# Fitting a helical minibinder to ribosomal protein bS18m

A binder at this site had to cover greasy side chains while accommodating the hydroxyls, amides and charges beside them. Burying hydrocarbon is generally favorable, but burying a polar group without a partner is costly, and here the two kinds of surface lay close together. The target was small ribosomal subunit protein bS18m from Agaricomycetidae, and the binder was a 94-residue minibinder.

Target sequence: MSRMDHMIRTKPRQVAKTSRQARKTDIFYQLGIDPLSMATNASVLSEYVTEMGLIKPRLITNLTVKSQRKIGKAIRRARMMGVLPIFHKLWA

Starting binder: HGELARELRRLVREVKRVLRDPEAQRAAVDRILSRAERIMRKAARAGSPDPRFVRIGLDILVAELSKMEFSPSQRRRYRGLERAAAELRRRYNQ

Structure prediction before any mutation:
Amino acid sequence: MSRMDHMIRTKPRQVAKTSRQARKTDIFYQLGIDPLSMATNASVLSEYVTEMGLIKPRLITNLTVKSQRKIGKAIRRARMMGVLPIFHKLWA
Amino acid sequence: HGELARELRRLVREVKRVLRDPEAQRAAVDRILSRAERIMRKAARAGSPDPRFVRIGLDILVAELSKMEFSPSQRRRYRGLERAAAELRRRYNQ
């Protein structure tokens, strides 16, 4: 039984970057852009939704916590305005 | 790729600044378009730039540029930049 446990090796659990670590990869932080201002930009917002239309988690987006919250708000706003579809991602 | 990111950041900040001042905007439009065109060319030639930077950063630049007032010839240059960013995005979405 213990030898079976030795053969069954799980991959390390993936974890999201801290906000400090994410500053290096957060394009909104790097460019000094408020992510909420992207509510009218379907092309940018589409990078943060899945094929199913779900908002991507920080593990995938590599955004700071602040930017992640704001991009989610921008996506919801864009859907209400008709800029972005609610059910699935559109490609341009 | 760090150099290209810094160039893009400076240009986006410059565009945002001149959008607040119509006189500054008119004086800077041609220089801003030229810098954007150079960034696009560098992005297109780079062997392995950060794909997220290319896909997202350039789209942000194009969105900020779209807020500027252009003459007909400047608008043609802007549309060229818009097409170039879209082409690079398609290339890097693979």

The binder's first and third helices faced a hydrophobic patch formed by target Ile27, Phe28, Leu31 and Ile33, with target Ser43 and Glu47 on a polar flank. Each design made substitutions in the best binder so far, called the reference, and was compared with it. All structures and binding effects were computed rather than measured, and may be mistaken.

## D59L

Predicted affinity went up with D59L. Binder Asp59, on the third helix, had hydrogen-bonded to target Ser43, and leucine packed against that serine instead. A carboxylate is expensive to strip of water, so one hydrogen bond may have been poor repayment. This design became the reference.

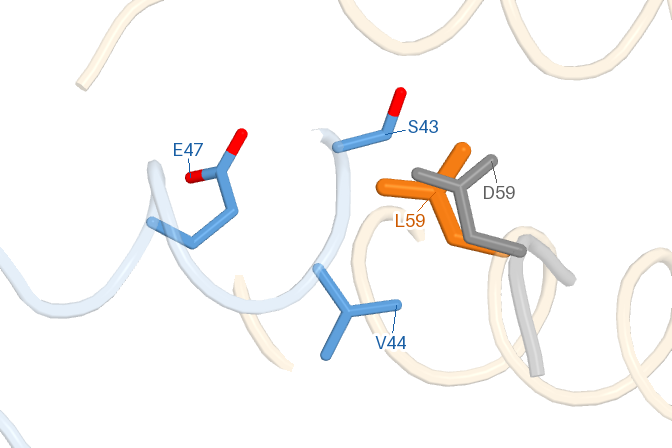
D59L near target Ser43, Val44 and Glu47, with the old side chain gray, the new one orange and target residues blue. Here and below, any dashes link polar atoms that lie close in one sampled model; some don't hold up in repeat predictions, and the text doesn't count them.

## R55Y and I60A

With R55Y and I60A, predicted binding weakened sharply, and no reliable pose emerged. On the third helix, binder Arg55 had formed a salt bridge with target Glu47, while binder Ile60 had reached across the hydrophobic patch. Tyrosine lacks the charge and alanine the reach, so either loss could have been responsible.

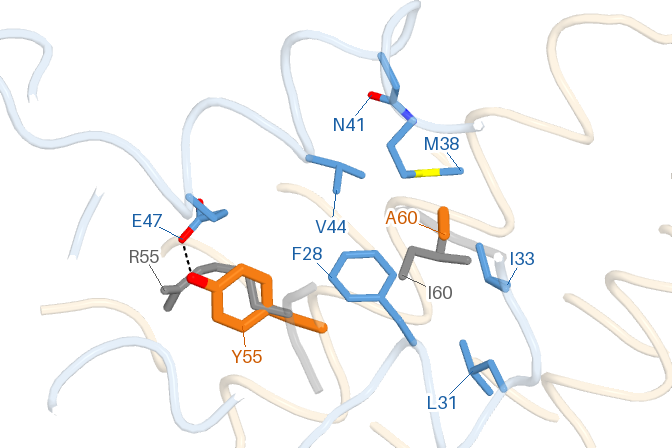
R55Y and I60A with target residues including Phe28, Leu31, Ile33 and Glu47.

## E7Q and E64Q

The E7Q and E64Q variant was predicted to bind better. Binder position 7, on the first helix, had no consistent target contact either way. Position 64, on the third, packed against target Ile33 before and after, and binder Ile56 regained a contact with target Ile27. A neutral amide may have suited the hydrophobic neighbor better than a carboxylate, though neither substitution was tested alone. Both were carried forward.

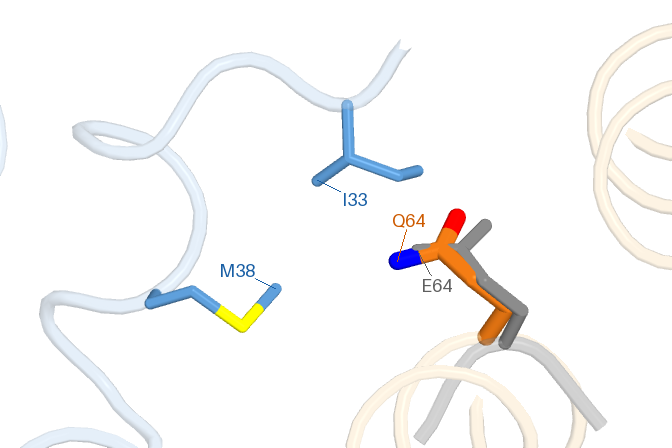
E64Q beside target Ile33 and Met38.

## L8I and F70L

Against the reference, L8I with F70L gave stronger predicted binding. Binder residue 8, on the first helix, only grazed target Leu31 in either form, and loop residue 70 made no lasting contact, so their own contacts did not explain the gain.

Elsewhere, binder Arg13 and Arg89 gained hydrogen bonds to the backbone of target Gln30 and Ser43, respectively, and binder Phe53 reached target Leu31. The helices may have settled differently. This design became the reference.

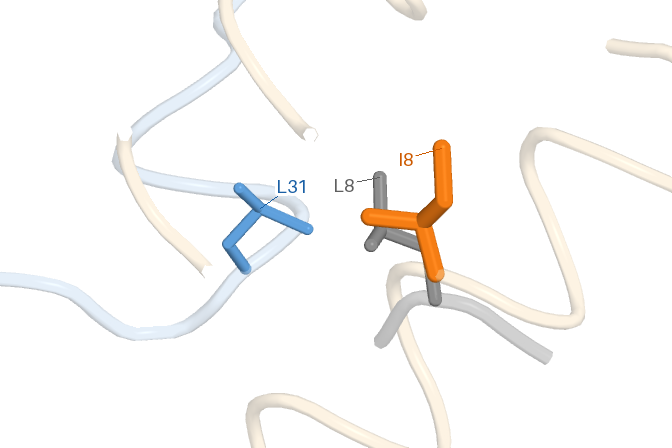
L8I next to target Leu31.

## L59W and A63V

Comparing L59W and A63V with the reference, the predicted advantage lay heavily with the reference. Binder Leu59 had packed on target Ser43 and Val44, whereas tryptophan kept only Ser43. One turn along, valine packed on target Met38 and Asn41, where Ala63 had merely brushed Asn41. The added bulk at either position may have kept the third helix from seating well.

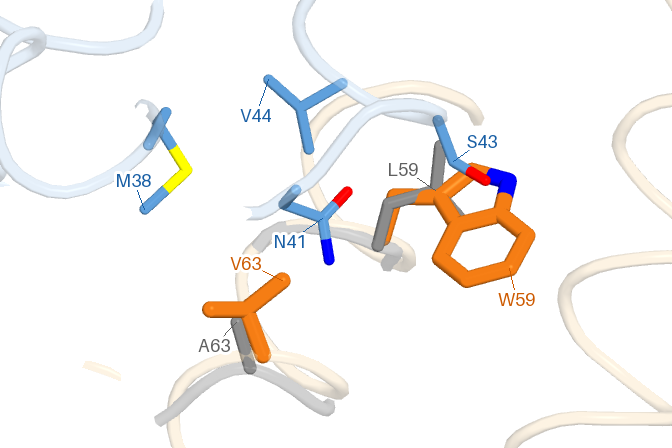
L59W and A63V with target Met38, Asn41, Ser43 and Val44.

## R9D and I60V

R9D with I60V fell far short of the reference in prediction and yielded no trustworthy pose. Binder Arg9, on the first helix, had lain along target Gln30 and Leu31, and binder Ile60 had packed on target Phe28, Leu31 and Ile33. Aspartate offers little hydrocarbon for such packing, and valine is a carbon shorter than isoleucine. Their separate effects remained unknown.

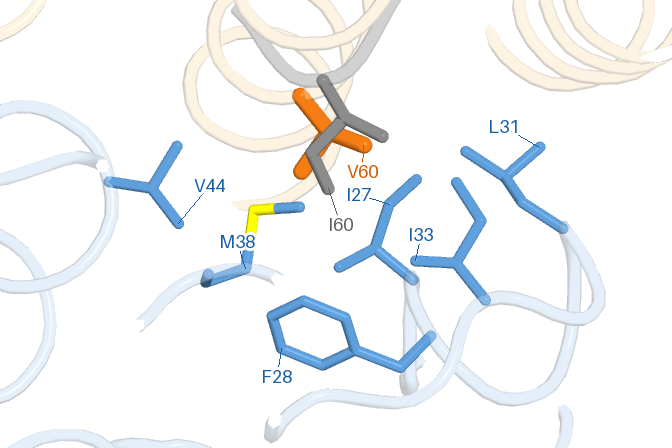
I60V among target residues including Phe28, Leu31 and Ile33.

## R9W

Predicted affinity dropped with R9W. Tryptophan kept the packing of binder Arg9 on target Gln30 and Leu31 and added a hydrogen bond to the Gln30 backbone. However, binder Phe53 lost its contact with Leu31. A long, flexible side chain perhaps shared this surface more easily than a rigid ring.

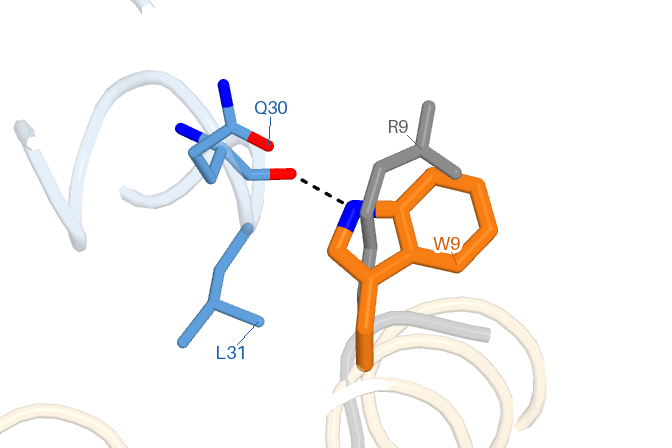
R9W against target Gln30 and Leu31.

## R89F

With R89F, modelled binding weakened. From the fourth helix, binder Arg89 had hydrogen-bonded to the backbone of target Ser43 and to Ser46, and formed a salt bridge with Glu47. Phenylalanine made only glancing contact with these residues. With no polar group, it presumably left this flank without the partner it needed.

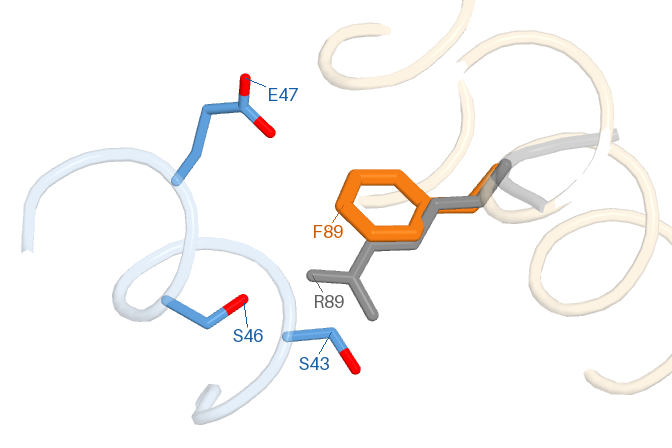
R89F near target Ser43, Ser46 and Glu47.

## G57K

The G57K variant was predicted to bind far worse. Binder Gly57, on the third helix, had just touched target Leu31, while lysine skimmed Thr25 and Ile27 and the whole pose shifted. Binder Arg9 came away from target Gln30 and Leu31, and binder Val12 from Ile33. Glycine probably allowed a close approach that left no room for a long, charged side chain.

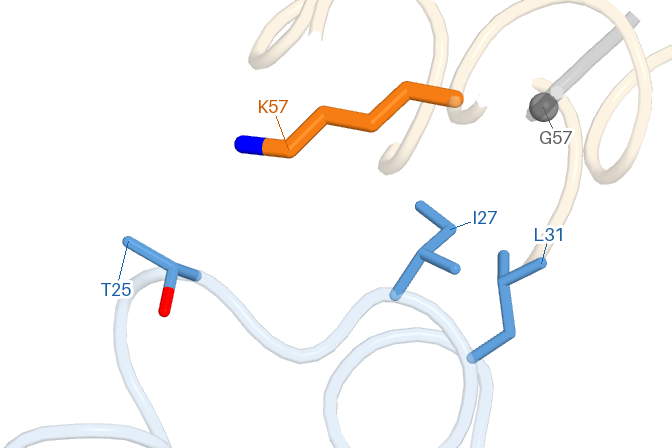
G57K with target Thr25, Ile27 and Leu31.

## F53A and Y78L

Relative to the reference, F53A with Y78L was weaker in prediction. Binder Phe53, on the third helix, had covered target Ile27, Gln30 and Leu31, and alanine held none of those contacts. Binder position 78, on the fourth helix, did not steadily engage the target in either form. The missing ring was the likelier cause, although this pair could not establish that.

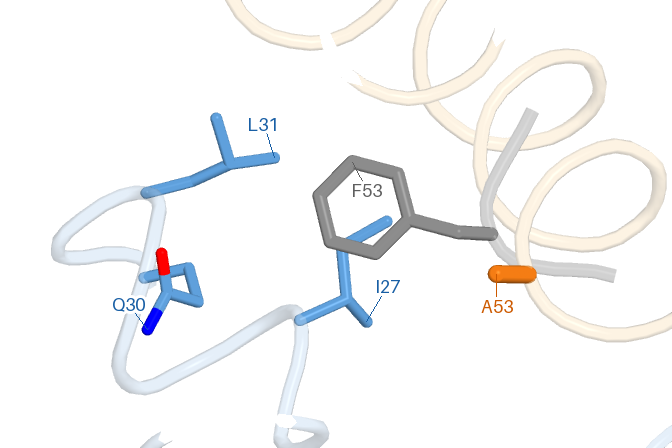
F53A facing target Ile27, Gln30 and Leu31.

## R13P and F53M

Between R13P with F53M and the reference, the prediction favored the reference by a wide margin. Proline removed the hydrogen bond from binder Arg13 to the target Gln30 backbone, and may also have distorted the first helix. Methionine at binder position 53 kept target Ile27 but traded Gln30 and Leu31 for Thr25. Both substitutions were plausible culprits.

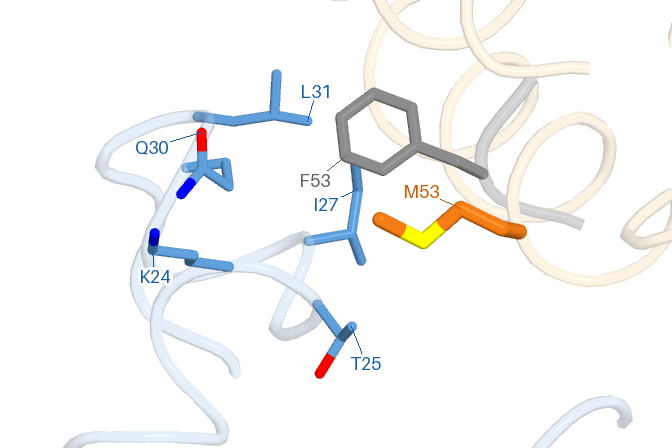
F53M with target residues including Thr25, Ile27, Gln30 and Leu31.

## F53M and Y78L

F53M with Y78L greatly underperformed the reference in predicted binding. Binder Met53 again lay on target Thr25 and Ile27, and position 78 still had no steady contact. This design differed from the earlier F53A and Y78L pair only at position 53, so in that background methionine appeared more damaging than alanine. Hydrophobic bulk alone evidently could not replace the shape of the ring.

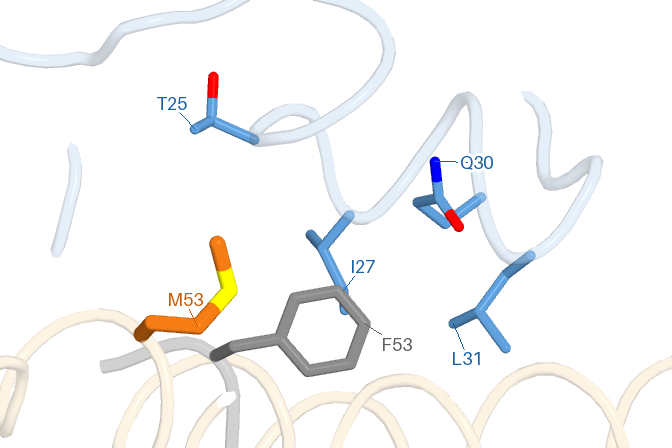
F53M beside target Thr25, Ile27, Gln30 and Leu31.

## I60W

Predicted affinity fell steeply with I60W. Binder Ile60 had packed on target Phe28, Leu31 and Ile33. Tryptophan retained Ile33, reached Met38 and hydrogen-bonded to Ser37, but abandoned Phe28 and Leu31. The indole seemed too large for the original seat. Together with the paired designs containing alanine and valine, this suggested a narrow size preference.

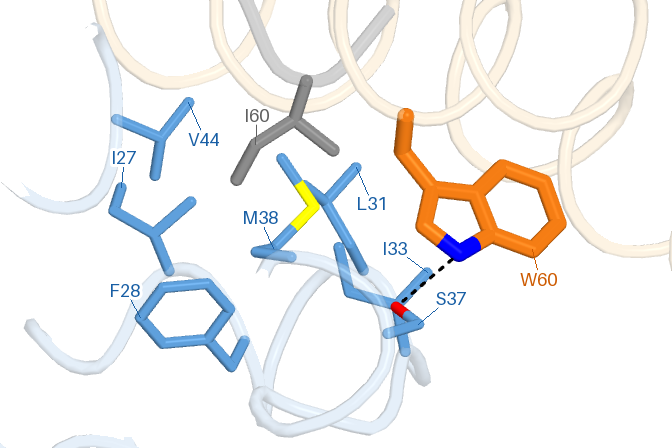
I60W among target residues including Phe28, Leu31, Ile33, Ser37 and Met38.

## F53A

With F53A alone, predicted binding weakened. Contacts from binder position 53 to target Ile27, Gln30 and Leu31 again vanished, and binder Val12 and Ile60 lost their packing on target Ile33. Removing the ring was thus enough to cause a decline without Y78L, perhaps because it also steadied its neighbors.

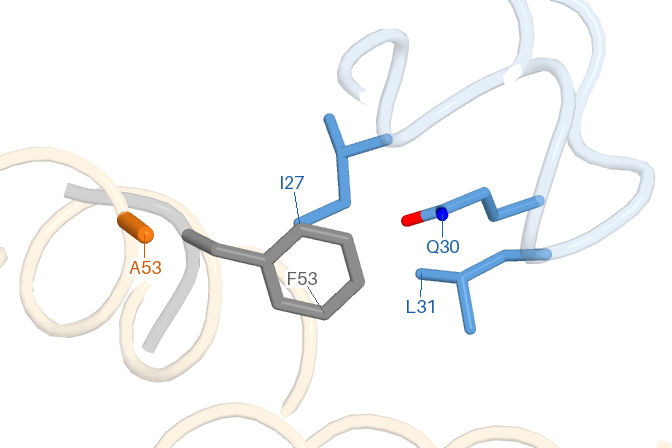
F53A near target Ile27, Gln30 and Leu31.

## H1E and R89Y

The H1E and R89Y variant was computed to bind worse. At the binder's N terminus, glutamate lost the hydrogen bond that His1 had made to the backbone of target Lys24. Binder Tyr89 packed on and hydrogen-bonded to target Glu47, but gave up the salt bridge and arginine's bonds to Ser43 and Ser46. Like phenylalanine, it seemed poorly shaped to span this flank, though H1E may have contributed.

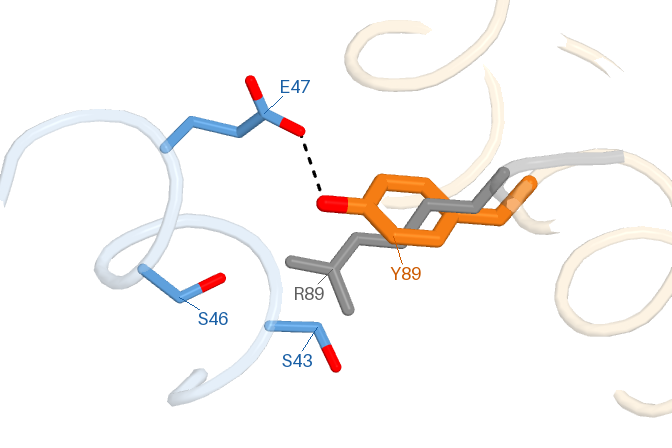
R89Y with target Ser43, Ser46 and Glu47.

## I56R and R89Q

Against the reference, I56R with R89Q was predicted to be stronger. Binder Ile56, on the third helix, had packed on target Ile27 and Glu47. Arginine kept both contacts, reached Tyr48 and formed a salt bridge with Glu47, despite lying near the like charge of target Lys56. Binder Gln89 preserved the hydrogen bonds to the target Ser43 backbone and Ser46, and met Glu47 with a neutral hydrogen bond.

In effect, a salt bridge moved from binder position 89 to 56 while the flank kept its polar partner. The substitutions may have complemented each other, and both were kept.

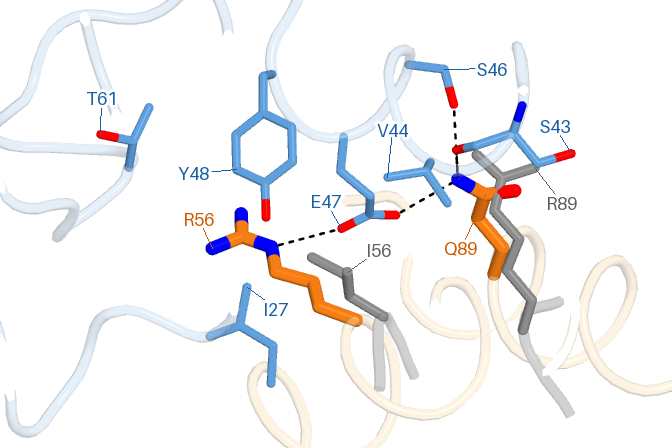
I56R and R89Q with target residues including Ile27, Ser43, Ser46, Glu47 and Tyr48.

## What the predictions favored

That design was the best overall, carrying E7Q, L8I, I56R, D59L, E64Q, F70L and R89Q. Its interface was modelled with confidence, and its predicted binding was far better than that of the starting binder.

Final binder: HGELARQIRRLVREVKRVLRDPEAQRAAVDRILSRAERIMRKAARAGSPDPRFVRRGLLILVAQLSKMELSPSQRRRYRGLERAAAELQRRYNQ

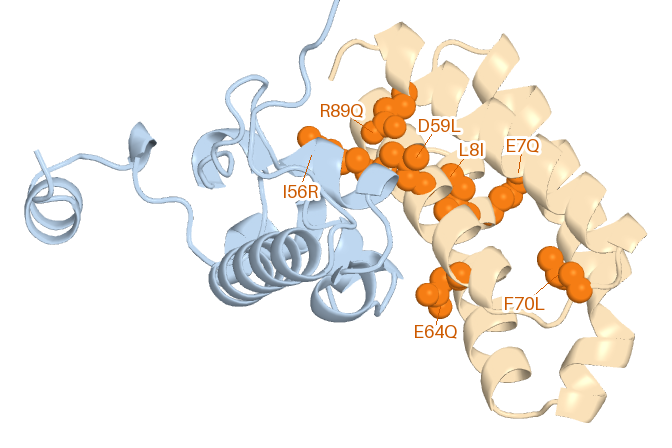
The final complex, with the target pale blue, the binder pale orange and side chains that differ from the start as orange spheres.

At the target's hydrophobic patch, the predictions favored a close fit: isoleucine at binder position 60, a phenylalanine ring at 53 and glycine at 57, flanked by Arg9, Val12 and Lys16 from the first helix. Leucine did better than aspartate at binder position 59. On the polar flank, the preferred combination placed binder Arg55 and Arg56 against target Glu47, with a flexible hydrogen-bonding side chain at 89 spanning target Ser43, Ser46 and Glu47.

The predictions argued against tryptophan at binder positions 9 and 60, lysine at 57, alanine or methionine at 53, and aromatic rings at 89. Shrinking position 60 or enlarging 59 and 63 also looked risky, though that evidence came only from paired substitutions.